# Fitting a nanobody to a mixed polar and hydrophobic surface

A surface that interleaves hydrophobic side chains, charges and exposed backbone poses an awkward chemical problem. A binder has to cover the greasy parts while giving each polar group it buries a partner as good as the water it displaced. That was the problem here, at a site made of strands, loops and helices on a putative enzyme from Eubacteriales.

The target sequence: MRLLSSKTSLRVRYSETDQMGIVYHANYLVWFEVGRSELFRELNLPYTQFEEQGLGLAVIEASCRYRKPSRYDDELVIITGIEHMSARGASFSYSVYREETLMAEGKTVHVFVDKDGRPANVRKFAIWQLLKPILEKQKNV

The starting nanobody: QVQLVESGGGLVQAGGSLRLSCAASGFTSRIFEMYWYRQAPGKEREWVAAINTGNGITEYADSVKGRFTISRDNAKNTVYLQMNSLKPEDTAVYYCYVRSVRDYWGQGTQVTVSA

Predicted complex (target, then binder):
């Protein structure tokens, strides 16, 4: 069974911390990308397949709610899920844990773009055959 | 403290229907996926159905497709399993499962389908 979420582990690097000795807030957005890439890889839809077809997934909105500070050498688990996907874009949600403690949570909203950066309809691309089953099963709740 | 509480099990005649509920509480973050599993006497626990809580995508084991429907109530943080056209082979303890930072299981609810 394949559902549209993934669980990714990473360890905080020294270069990810700031002058206050905690993870600089922007690095959570980088970690969201790590989780999103792994989710797509687990679905057999690695980003390289999109790129080979001249298709990209551009971020148009990102948000993060910071609950507890992370520090150098923390081991974090990022749980990434697809909120919505359409022929024109996708949205994702993220939860970042240290052990059972919720450190941060967030969302990103994306649009599919062609190689010129213009909005694209994924139905016009070969990768559509891999995405179509996902889109056809999707229901609003 | 995380809890998953199943309810709605019981005894029903073949061809009948039951609706199971699983109420989730104590999760500190969003639950992305909720699952139903079942275990018949003398058999291994098997997956039955799953739902993605964000986009509503559902999946079913082949043995229950067309007869079972998984759904959710976002306001109650609850997932349901509507079981129609029940067969004696559906007799089992039904478990709710959430995959999060850890694996969380409910205690199960018994479903018995008599001929």
């Amino acid at each position: 069974m394949r559902l549209l979420s993934s669980k990714t582990s990473l360890r905080v690097r020294y270069s990810e911390t700031d002058q206050m000795g905690i993870v600089y807030h922007a690095n959570y957005l980088v970690w969201f990308e790590v989780g999103r890439s792994e989710l797509f890889r687990e679905l057999n839809l690695p980003y390289t397949q999109f790129e080979e077809q001249g298709l990209g997934l551009a971020v148009i909105e990102a948000s993060c709610r910071y609950r507890k500070p992370s520090r150098y050498d923390d081991e974090l688990v990022i749980i990434t899920g697809i909120e919505h996907m359409s022929a024109r874009g996708a949205s994702f949600s993220y939860s970042v844990y240290r052990e059972e403690t919720l450190m941060a949570e967030g969302k990103t909203v994306h649009v599919f773009v062609d190689k010129d950066g213009r909005p694209a309809n994924v139905r016009k691309f070969a990768i559509w055959q891999l995405l179509k089953p996902i889109l056809e099963k999707q229901k609003n709740v | 403290q995380v809890q998953l509480v199943e309810s709605g099990g019981g005894l029903v005649q073949a061809g009948g229907s039951l609706r199971l509920s699983c109420a989730a509480s104590g999760f500190t973050s969003r639950i992305f996926e909720m699952y139903w599993y079942r275990q018949a006497p003398g058999k291994e626990r098997e997956w039955v159905a799953a739902i993605n809580t964000g986009n509503g995508i559902t999946e079913y084991a082949d043995s229950v497709k067309g007869r079972f429907t998984i759904s959710r109530d976002n306001a109650k943080n609850t997932v349901y399993l509507q079981m129609n056209s029940l067969k004696p082979e559906d007799t089992a303890v039904y478990y709710c499962y959430v995959r999060s930072v850890r694996d969380y299981w409910g205690q199960g609810t018994q479903v018995t389908v008599s001929a």

Residues are numbered sequentially along each chain, not by an antibody scheme. All structures and effects on binding described here were inferred by computation, and none was observed in an experiment.

At the start, the binder's CDR1 lay against the target's strands, CDR2 reached target Lys137, and CDR3 met target Lys7 and Glu100. Each round edited the incumbent, the best design so far, and was judged against it.

## CDR1 and CDR3 along the target's strands

Round 1 combined R30P and E33R, and was predicted to destabilize the complex severely. Binder Arg30 had formed a salt bridge with target Glu83 and a hydrogen bond with Ser93, while binder Glu33 had hydrogen-bonded to target Leu4 and Ser5. The variant had no reliable pose, so the cost could not be divided between the edits. The starting design stayed.

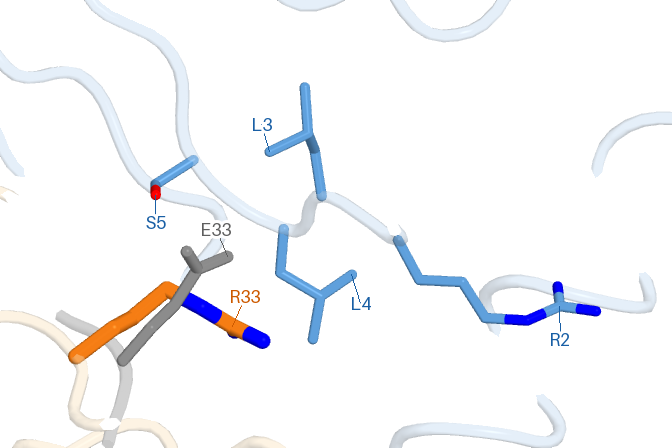
E33R near target Arg2, Leu3, Leu4 and Ser5, with the old side chain gray, the new one orange and target residues blue, as in all close-ups. Dashes in these pictures mark polar contacts in a single prediction; the discussion ignores those that don't recur across predictions.

Round 2 paired E33R with R99E, for a large predicted boost in binding. In a shifted pose, binder Arg33 kept contact with target Leu3 and the Ser5 backbone and gained a salt bridge to Glu42. Binder Arg99 had only grazed the target, whereas Glu99 lay against target Lys7. Binder Thr28 and Ser29 gained hydrogen bonds to target Glu100, as Ser29 left Tyr97 and Leu102 and the Glu83 salt bridge broke.

Since E33R had also appeared in round 1, its value seemed to depend on context. Plausibly, exchanging both charges suited the target's Glu42 and Lys7 together. This variant became the incumbent.

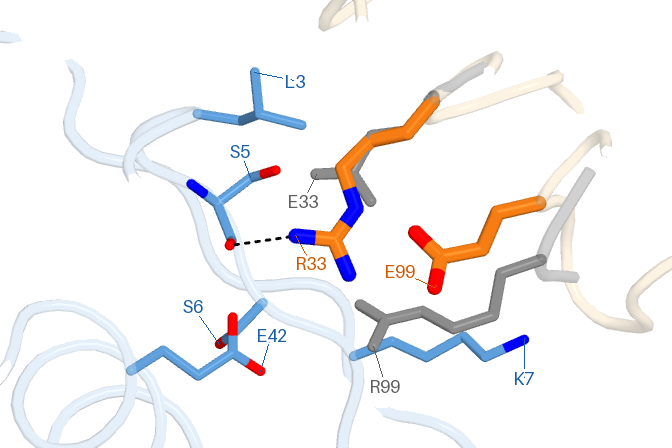
E33R and R99E with target Leu3, Ser5, Ser6, Lys7 and Glu42, the old binder laid onto the new pose.

In round 3, F32M and V101Y were predicted to diminish binding sharply. Binder Phe32 had rested on target Ile79 and Tyr97, and binder Val101 on target Val77, Tyr97 and Glu99. No dependable pose emerged. Methionine may have been a poor substitute for a flat ring, or tyrosine too large for valine's place.

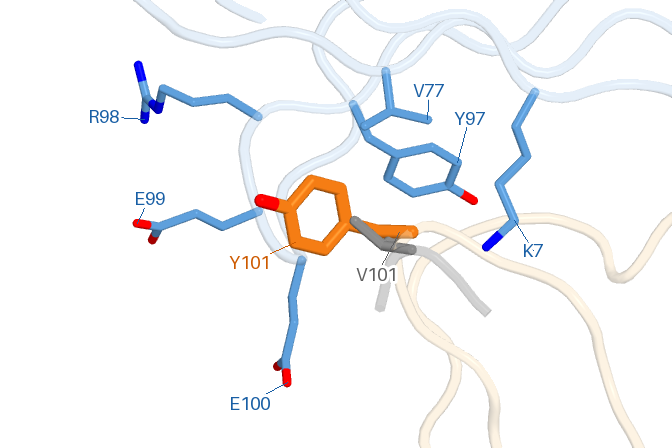
V101Y among target Lys7, Val77, Tyr97, Arg98, Glu99 and Glu100.

Round 4 brought T28S and R30P, which were predicted to stabilize the complex. Binder Ser28 lay against target Glu100 without threonine's hydrogen bond. Binder Arg30, already parted from Glu83, had scarcely reached target Tyr97, but Pro30 sat against it. Proline rings pair well with aromatics, and the shifted pose may explain why an edit from round 1 now fitted. Neither edit was isolated, and both passed into the new incumbent.

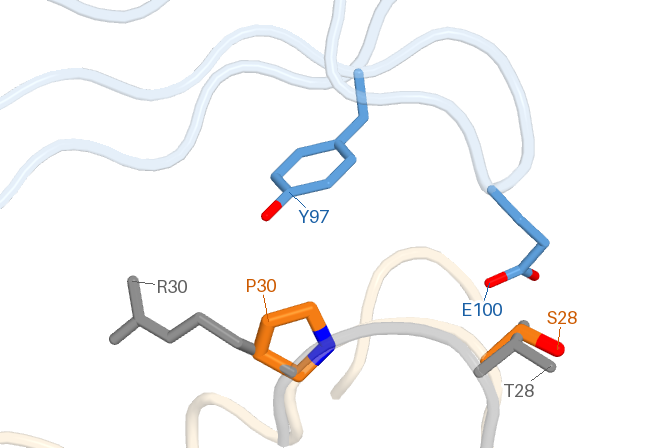
T28S and R30P beside target Tyr97 and Glu100.

## The CDR1 loop at target Glu100

With S28E and S29D, round 5 was predicted to destabilize the complex greatly. Binder Ser28 had touched target Glu100, and Ser29 had hydrogen-bonded to both its side chain and its backbone. The variant found no convincing pose, perhaps because its new carboxylates faced a target carboxylate.

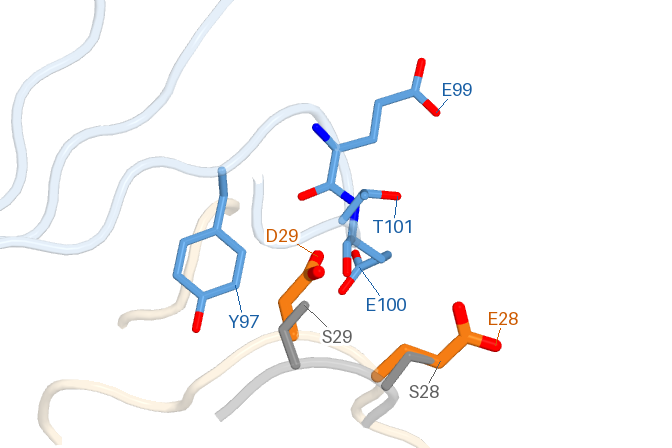
S28E and S29D laid onto the earlier pose, near target Tyr97, Glu99, Glu100 and Thr101.

Round 6 tried S29L and F32R, and predicted binding diminished steeply, with no trustworthy pose. Leucine lacked the hydroxyl that binder Ser29 had offered target Glu100, and arginine brought a charge to the position facing target Ile79 and Tyr97. Either mismatch could have been enough.

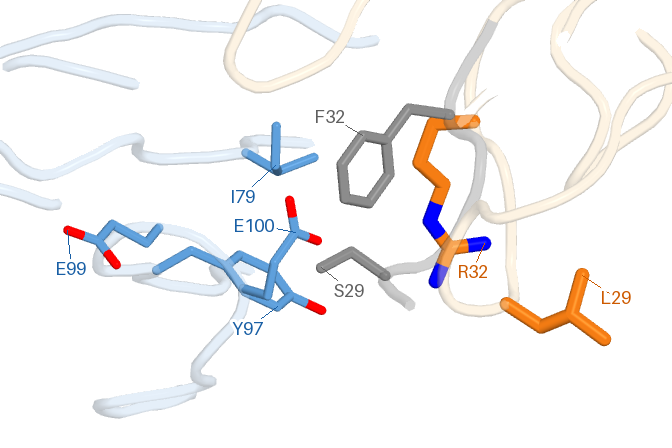
S29L and F32R laid onto the earlier pose, near target Ile79, Tyr97, Glu99 and Glu100.

## CDR2, and CDR3 at target Lys7

The edits of round 7, G56A and D103T, were predicted to diminish binding. Binder position 56 only brushed target Val141, before and after. Binder Asp103, however, had formed a salt bridge with target Lys7, which Thr103 hardly reached. That loss was the likelier cause, although binder Asn55 also lost its hydrogen bond to the target's Leu3 backbone.

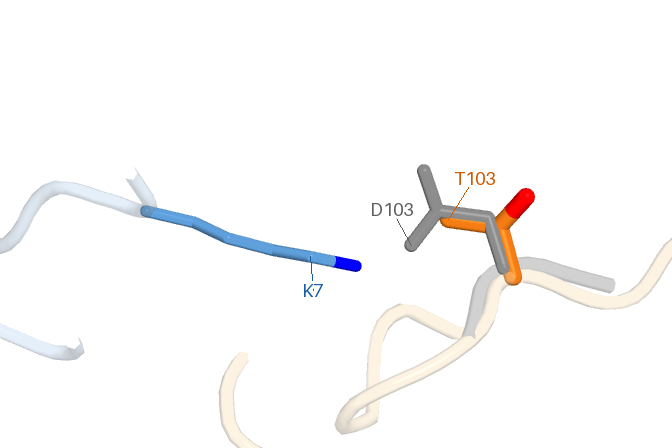
D103T beside target Lys7.

Round 8 introduced T58A and S100R, with a strong predicted destabilization of the complex and no settled pose. Both original residues had bonded through their backbones, binder Thr58 to target Lys137 and binder Ser100 to target Lys7. New side chains could in principle have kept those bonds, but a long cation near Lys7 may have disturbed the loop.

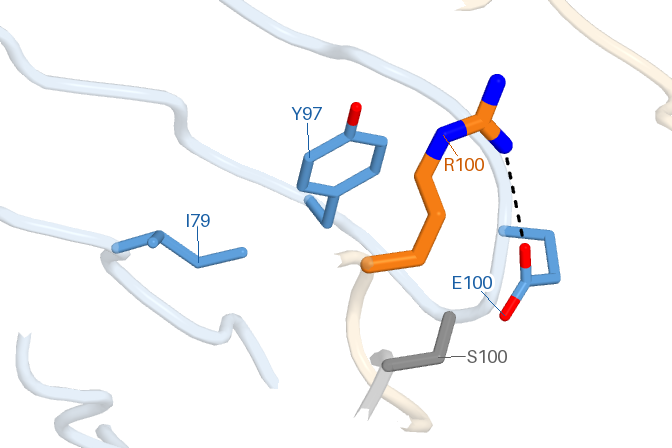
S100R with target Ile79, Tyr97 and Glu100.

I51Q and E99L, in round 9, were predicted to diminish binding greatly. Binder Ile51 had made only glancing contact with target Leu3, while binder Glu99 had lain against target Lys7. Without a credible pose the cause stayed uncertain. Leucine removed a negative charge near the lysine, and glutamine may have unsettled the nanobody's own packing.

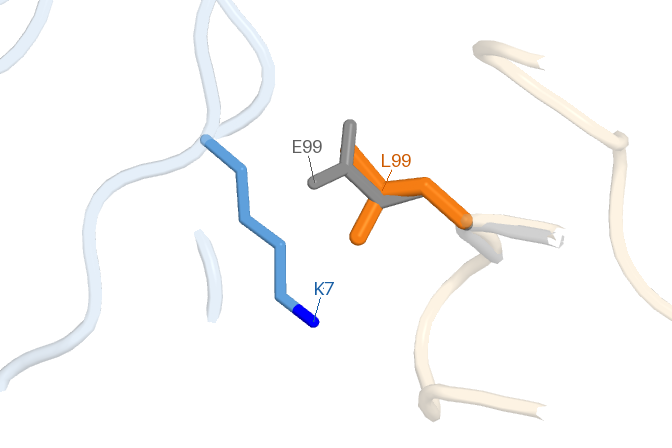
E99L beside target Lys7.

## The face from target Met1 to Tyr97

Round 10 made S29F and R33E, and the complex was predicted to be heavily destabilized. No reliable pose remained. Phenylalanine could not supply binder Ser29's side-chain hydrogen bonding to target Glu100, and glutamate at binder position 33 replaced the partner of target Glu42 with a like charge.

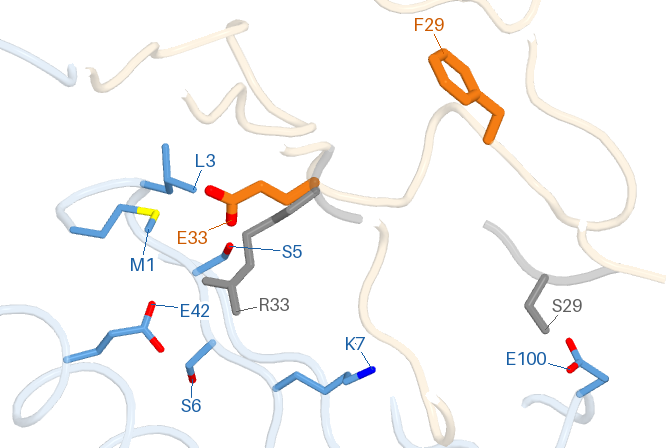
S29F and R33E laid onto the earlier pose, with target Met1, Leu3, Ser5, Ser6, Lys7, Glu42 and Glu100.

For round 11, S29P and N52H, the prediction was greatly diminished binding. The pose moved. Binder Pro29, lacking both a hydroxyl and a backbone NH, lay on target Leu102 instead of bonding to Glu100. Binder Asn52 had hydrogen-bonded to target Ser5 and the Leu3 backbone, whereas His52 bonded to Glu83. Binder Pro30 also left target Tyr97, and Phe32 left Ile79. The new contacts apparently did not repay these losses.

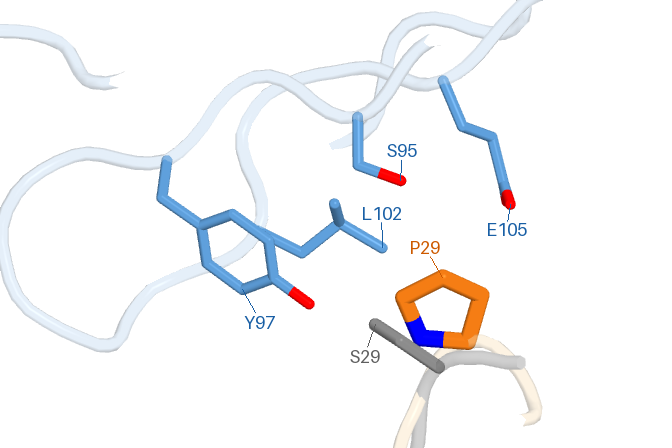
S29P with target Ser95, Tyr97, Leu102 and Glu105, the old binder laid onto the new pose.

Round 12 joined F32L to R33Y and was predicted to destabilize the complex badly, leaving the pose unresolved. Leucine kept binder position 32 hydrophobic but offered target Ile79 and Tyr97 no aromatic face. Tyrosine could not reproduce binder Arg33's salt bridge to target Glu42.

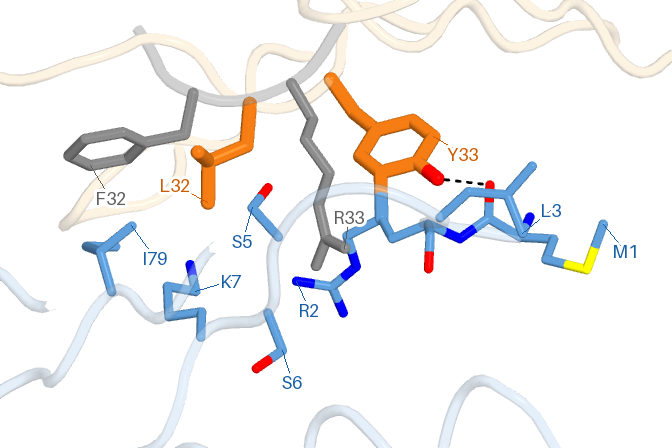
F32L and R33Y near target Met1, Arg2, Leu3, Ser5, Ser6, Lys7 and Ile79.

E99S and D103L followed in round 13, and were predicted to diminish binding drastically. They removed both binder carboxylates beside target Lys7, and no clear pose was found. Together with rounds 7 and 9, this suggested that the lysine favored acidic neighbors.

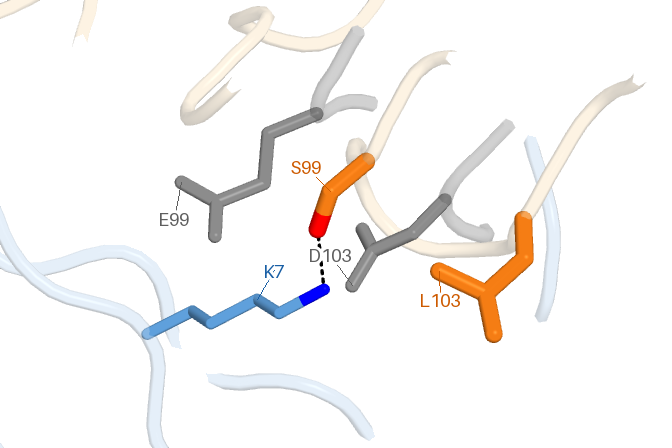
E99S and D103L beside target Lys7.

In round 14, F32I and Y35Q brought a large predicted destabilization. In an altered pose, binder Ile32 touched target Ser5, Lys7 and Ile79 but no longer Tyr97. Binder Tyr35 had covered target Met1, while Gln35 held no lasting contact. Binder Arg33 also came away from target Leu3. Losing both rings probably left the hydrophobic surface less well covered.

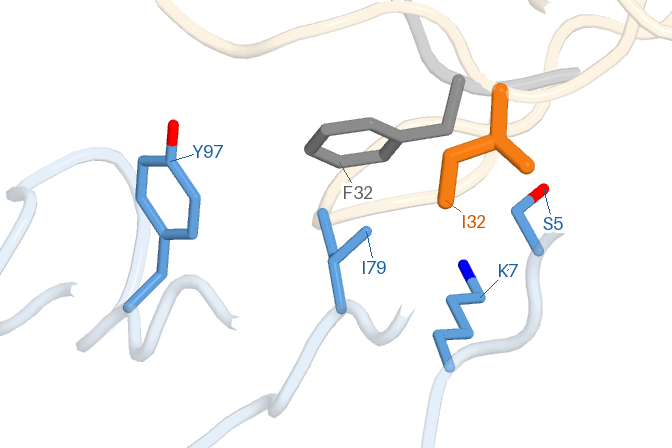
F32I with target Ser5, Lys7, Ile79 and Tyr97.

Round 15, with F32W and R33N, was predicted to diminish binding substantially. Binder Trp32 kept target Ile79 but lost Tyr97, so a larger ring did not mean wider contact. Binder Asn33 still touched target Leu3 but lacked the Ser5 backbone bond and the Glu42 salt bridge, presumably being too short as well as neutral. Binder Asn55 and Ile57 lost their hold on target Leu3 too.

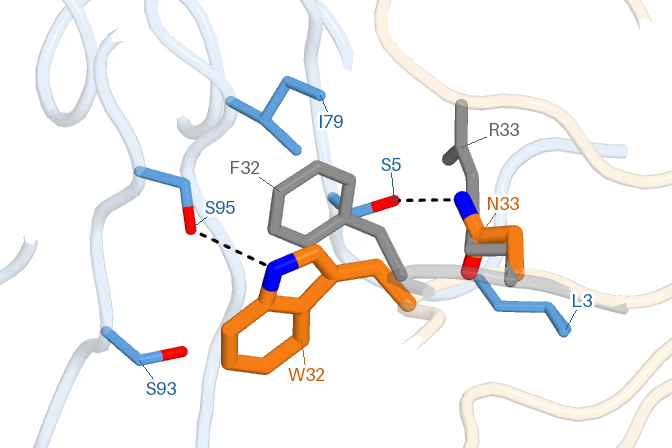
F32W and R33N with target Leu3, Ser5, Ile79, Ser93 and Ser95, the old binder laid onto the new pose.

## CDR3 and its neighbors at the target's N-terminus

Y35V and S100K, the edits of round 16, were predicted to destabilize the complex profoundly, and no firm pose resulted. Valine was perhaps too short to reach target Met1 as binder Tyr35 had. Lysine, like arginine in round 8, placed a positive charge on a residue whose backbone had bonded to target Lys7.

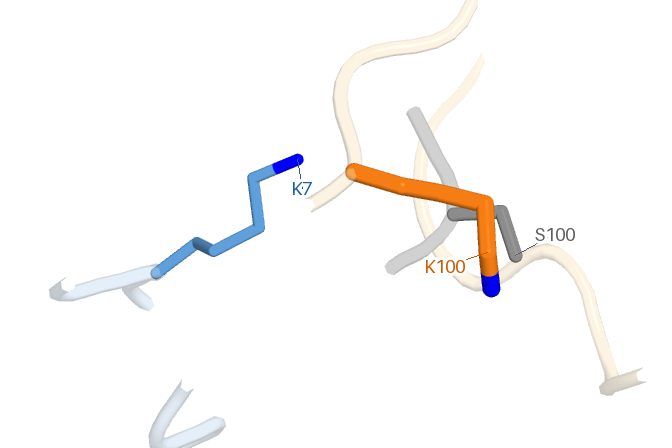
S100K laid onto the earlier pose, beside target Lys7.

Round 17 coupled R33E with R102G, and binding was predicted to diminish steeply. Binder position 102 barely met the target in either form, which pointed toward position 33, though glycine may also have loosened CDR3. Binder Glu33 gave up target Leu3, Ser5 and Glu42 for contact with Met1. As the pose slid, CDR1 formed new bonds to target Glu100, but binder Phe32 left target Tyr97 and Tyr35 left Met1.

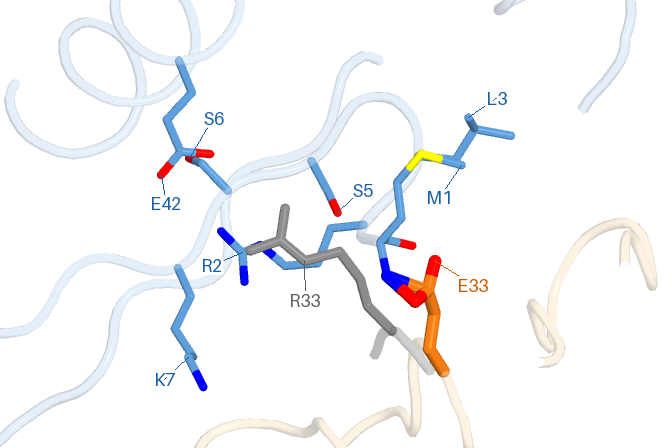
R33E with target Met1, Arg2, Leu3, Ser5, Ser6, Lys7 and Glu42.

Round 18 tested I51V and E99Y, which were predicted to destabilize the complex severely, with no dependable pose. The first edit was conservative, at a residue that only skimmed target Leu3. The second put a bulky neutral ring in place of the acid beside target Lys7, making it the likelier cause.

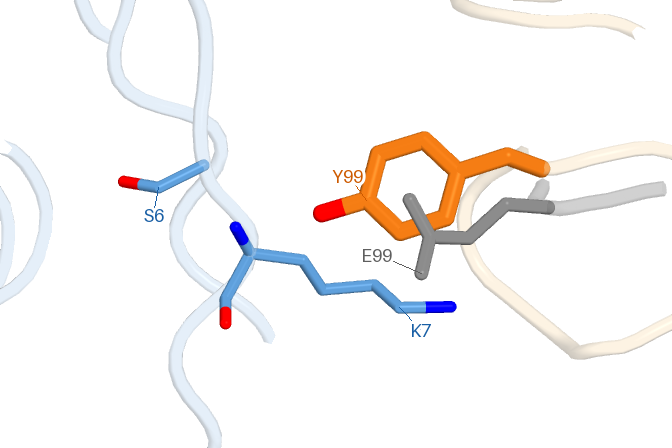
E99Y beside target Ser6 and Lys7.

## The interface as a whole

The best design was the incumbent from round 4, carrying T28S, R30P, E33R and R99E. It had a confidently modelled interface and was predicted to boost binding greatly over the start.

The final sequence: QVQLVESGGGLVQAGGSLRLSCAASGFSSPIFRMYWYRQAPGKEREWVAAINTGNGITEYADSVKGRFTISRDNAKNTVYLQMNSLKPEDTAVYYCYVESVRDYWGQGTQVTVSA

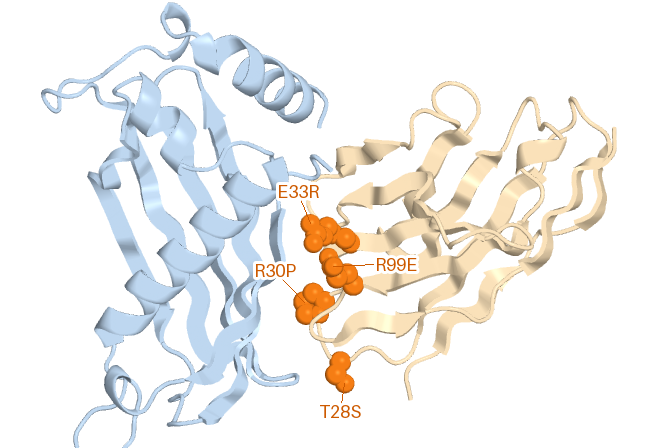
The whole final complex, with the target pale blue, the binder pale orange and side chains that differ from the start as orange spheres.

Because every round changed a pair of residues, preferences at single positions remained inferences. The predictions favored matched charges: binder Arg33 reaching target Glu42, and binder Glu99 and Asp103 beside target Lys7. They favored small polar residues at binder positions 28 and 29, especially Ser29 with its hydrogen bonds to target Glu100.

For hydrophobic cover, they favored binder Pro30 and Phe32 on target Tyr97, with Phe32 also spanning Ile79, and compact Val101 against target Val77 and Tyr97. Binder Tyr35 and Trp47 covered target Met1. In CDR2, Asn52 and Asn55 bonded to the target's Leu3 backbone, while Ile57 packed on Leu3 and Leu4, and Glu59 paired with target Lys137.

The predictions disfavored variants that put acids beside target Glu100, placed cations at binder position 100, or stripped the acids from around target Lys7. Once this pose was established, they also disfavored every variant that replaced binder Ser29, Phe32, Arg33 or Tyr35, even with a chemically similar side chain.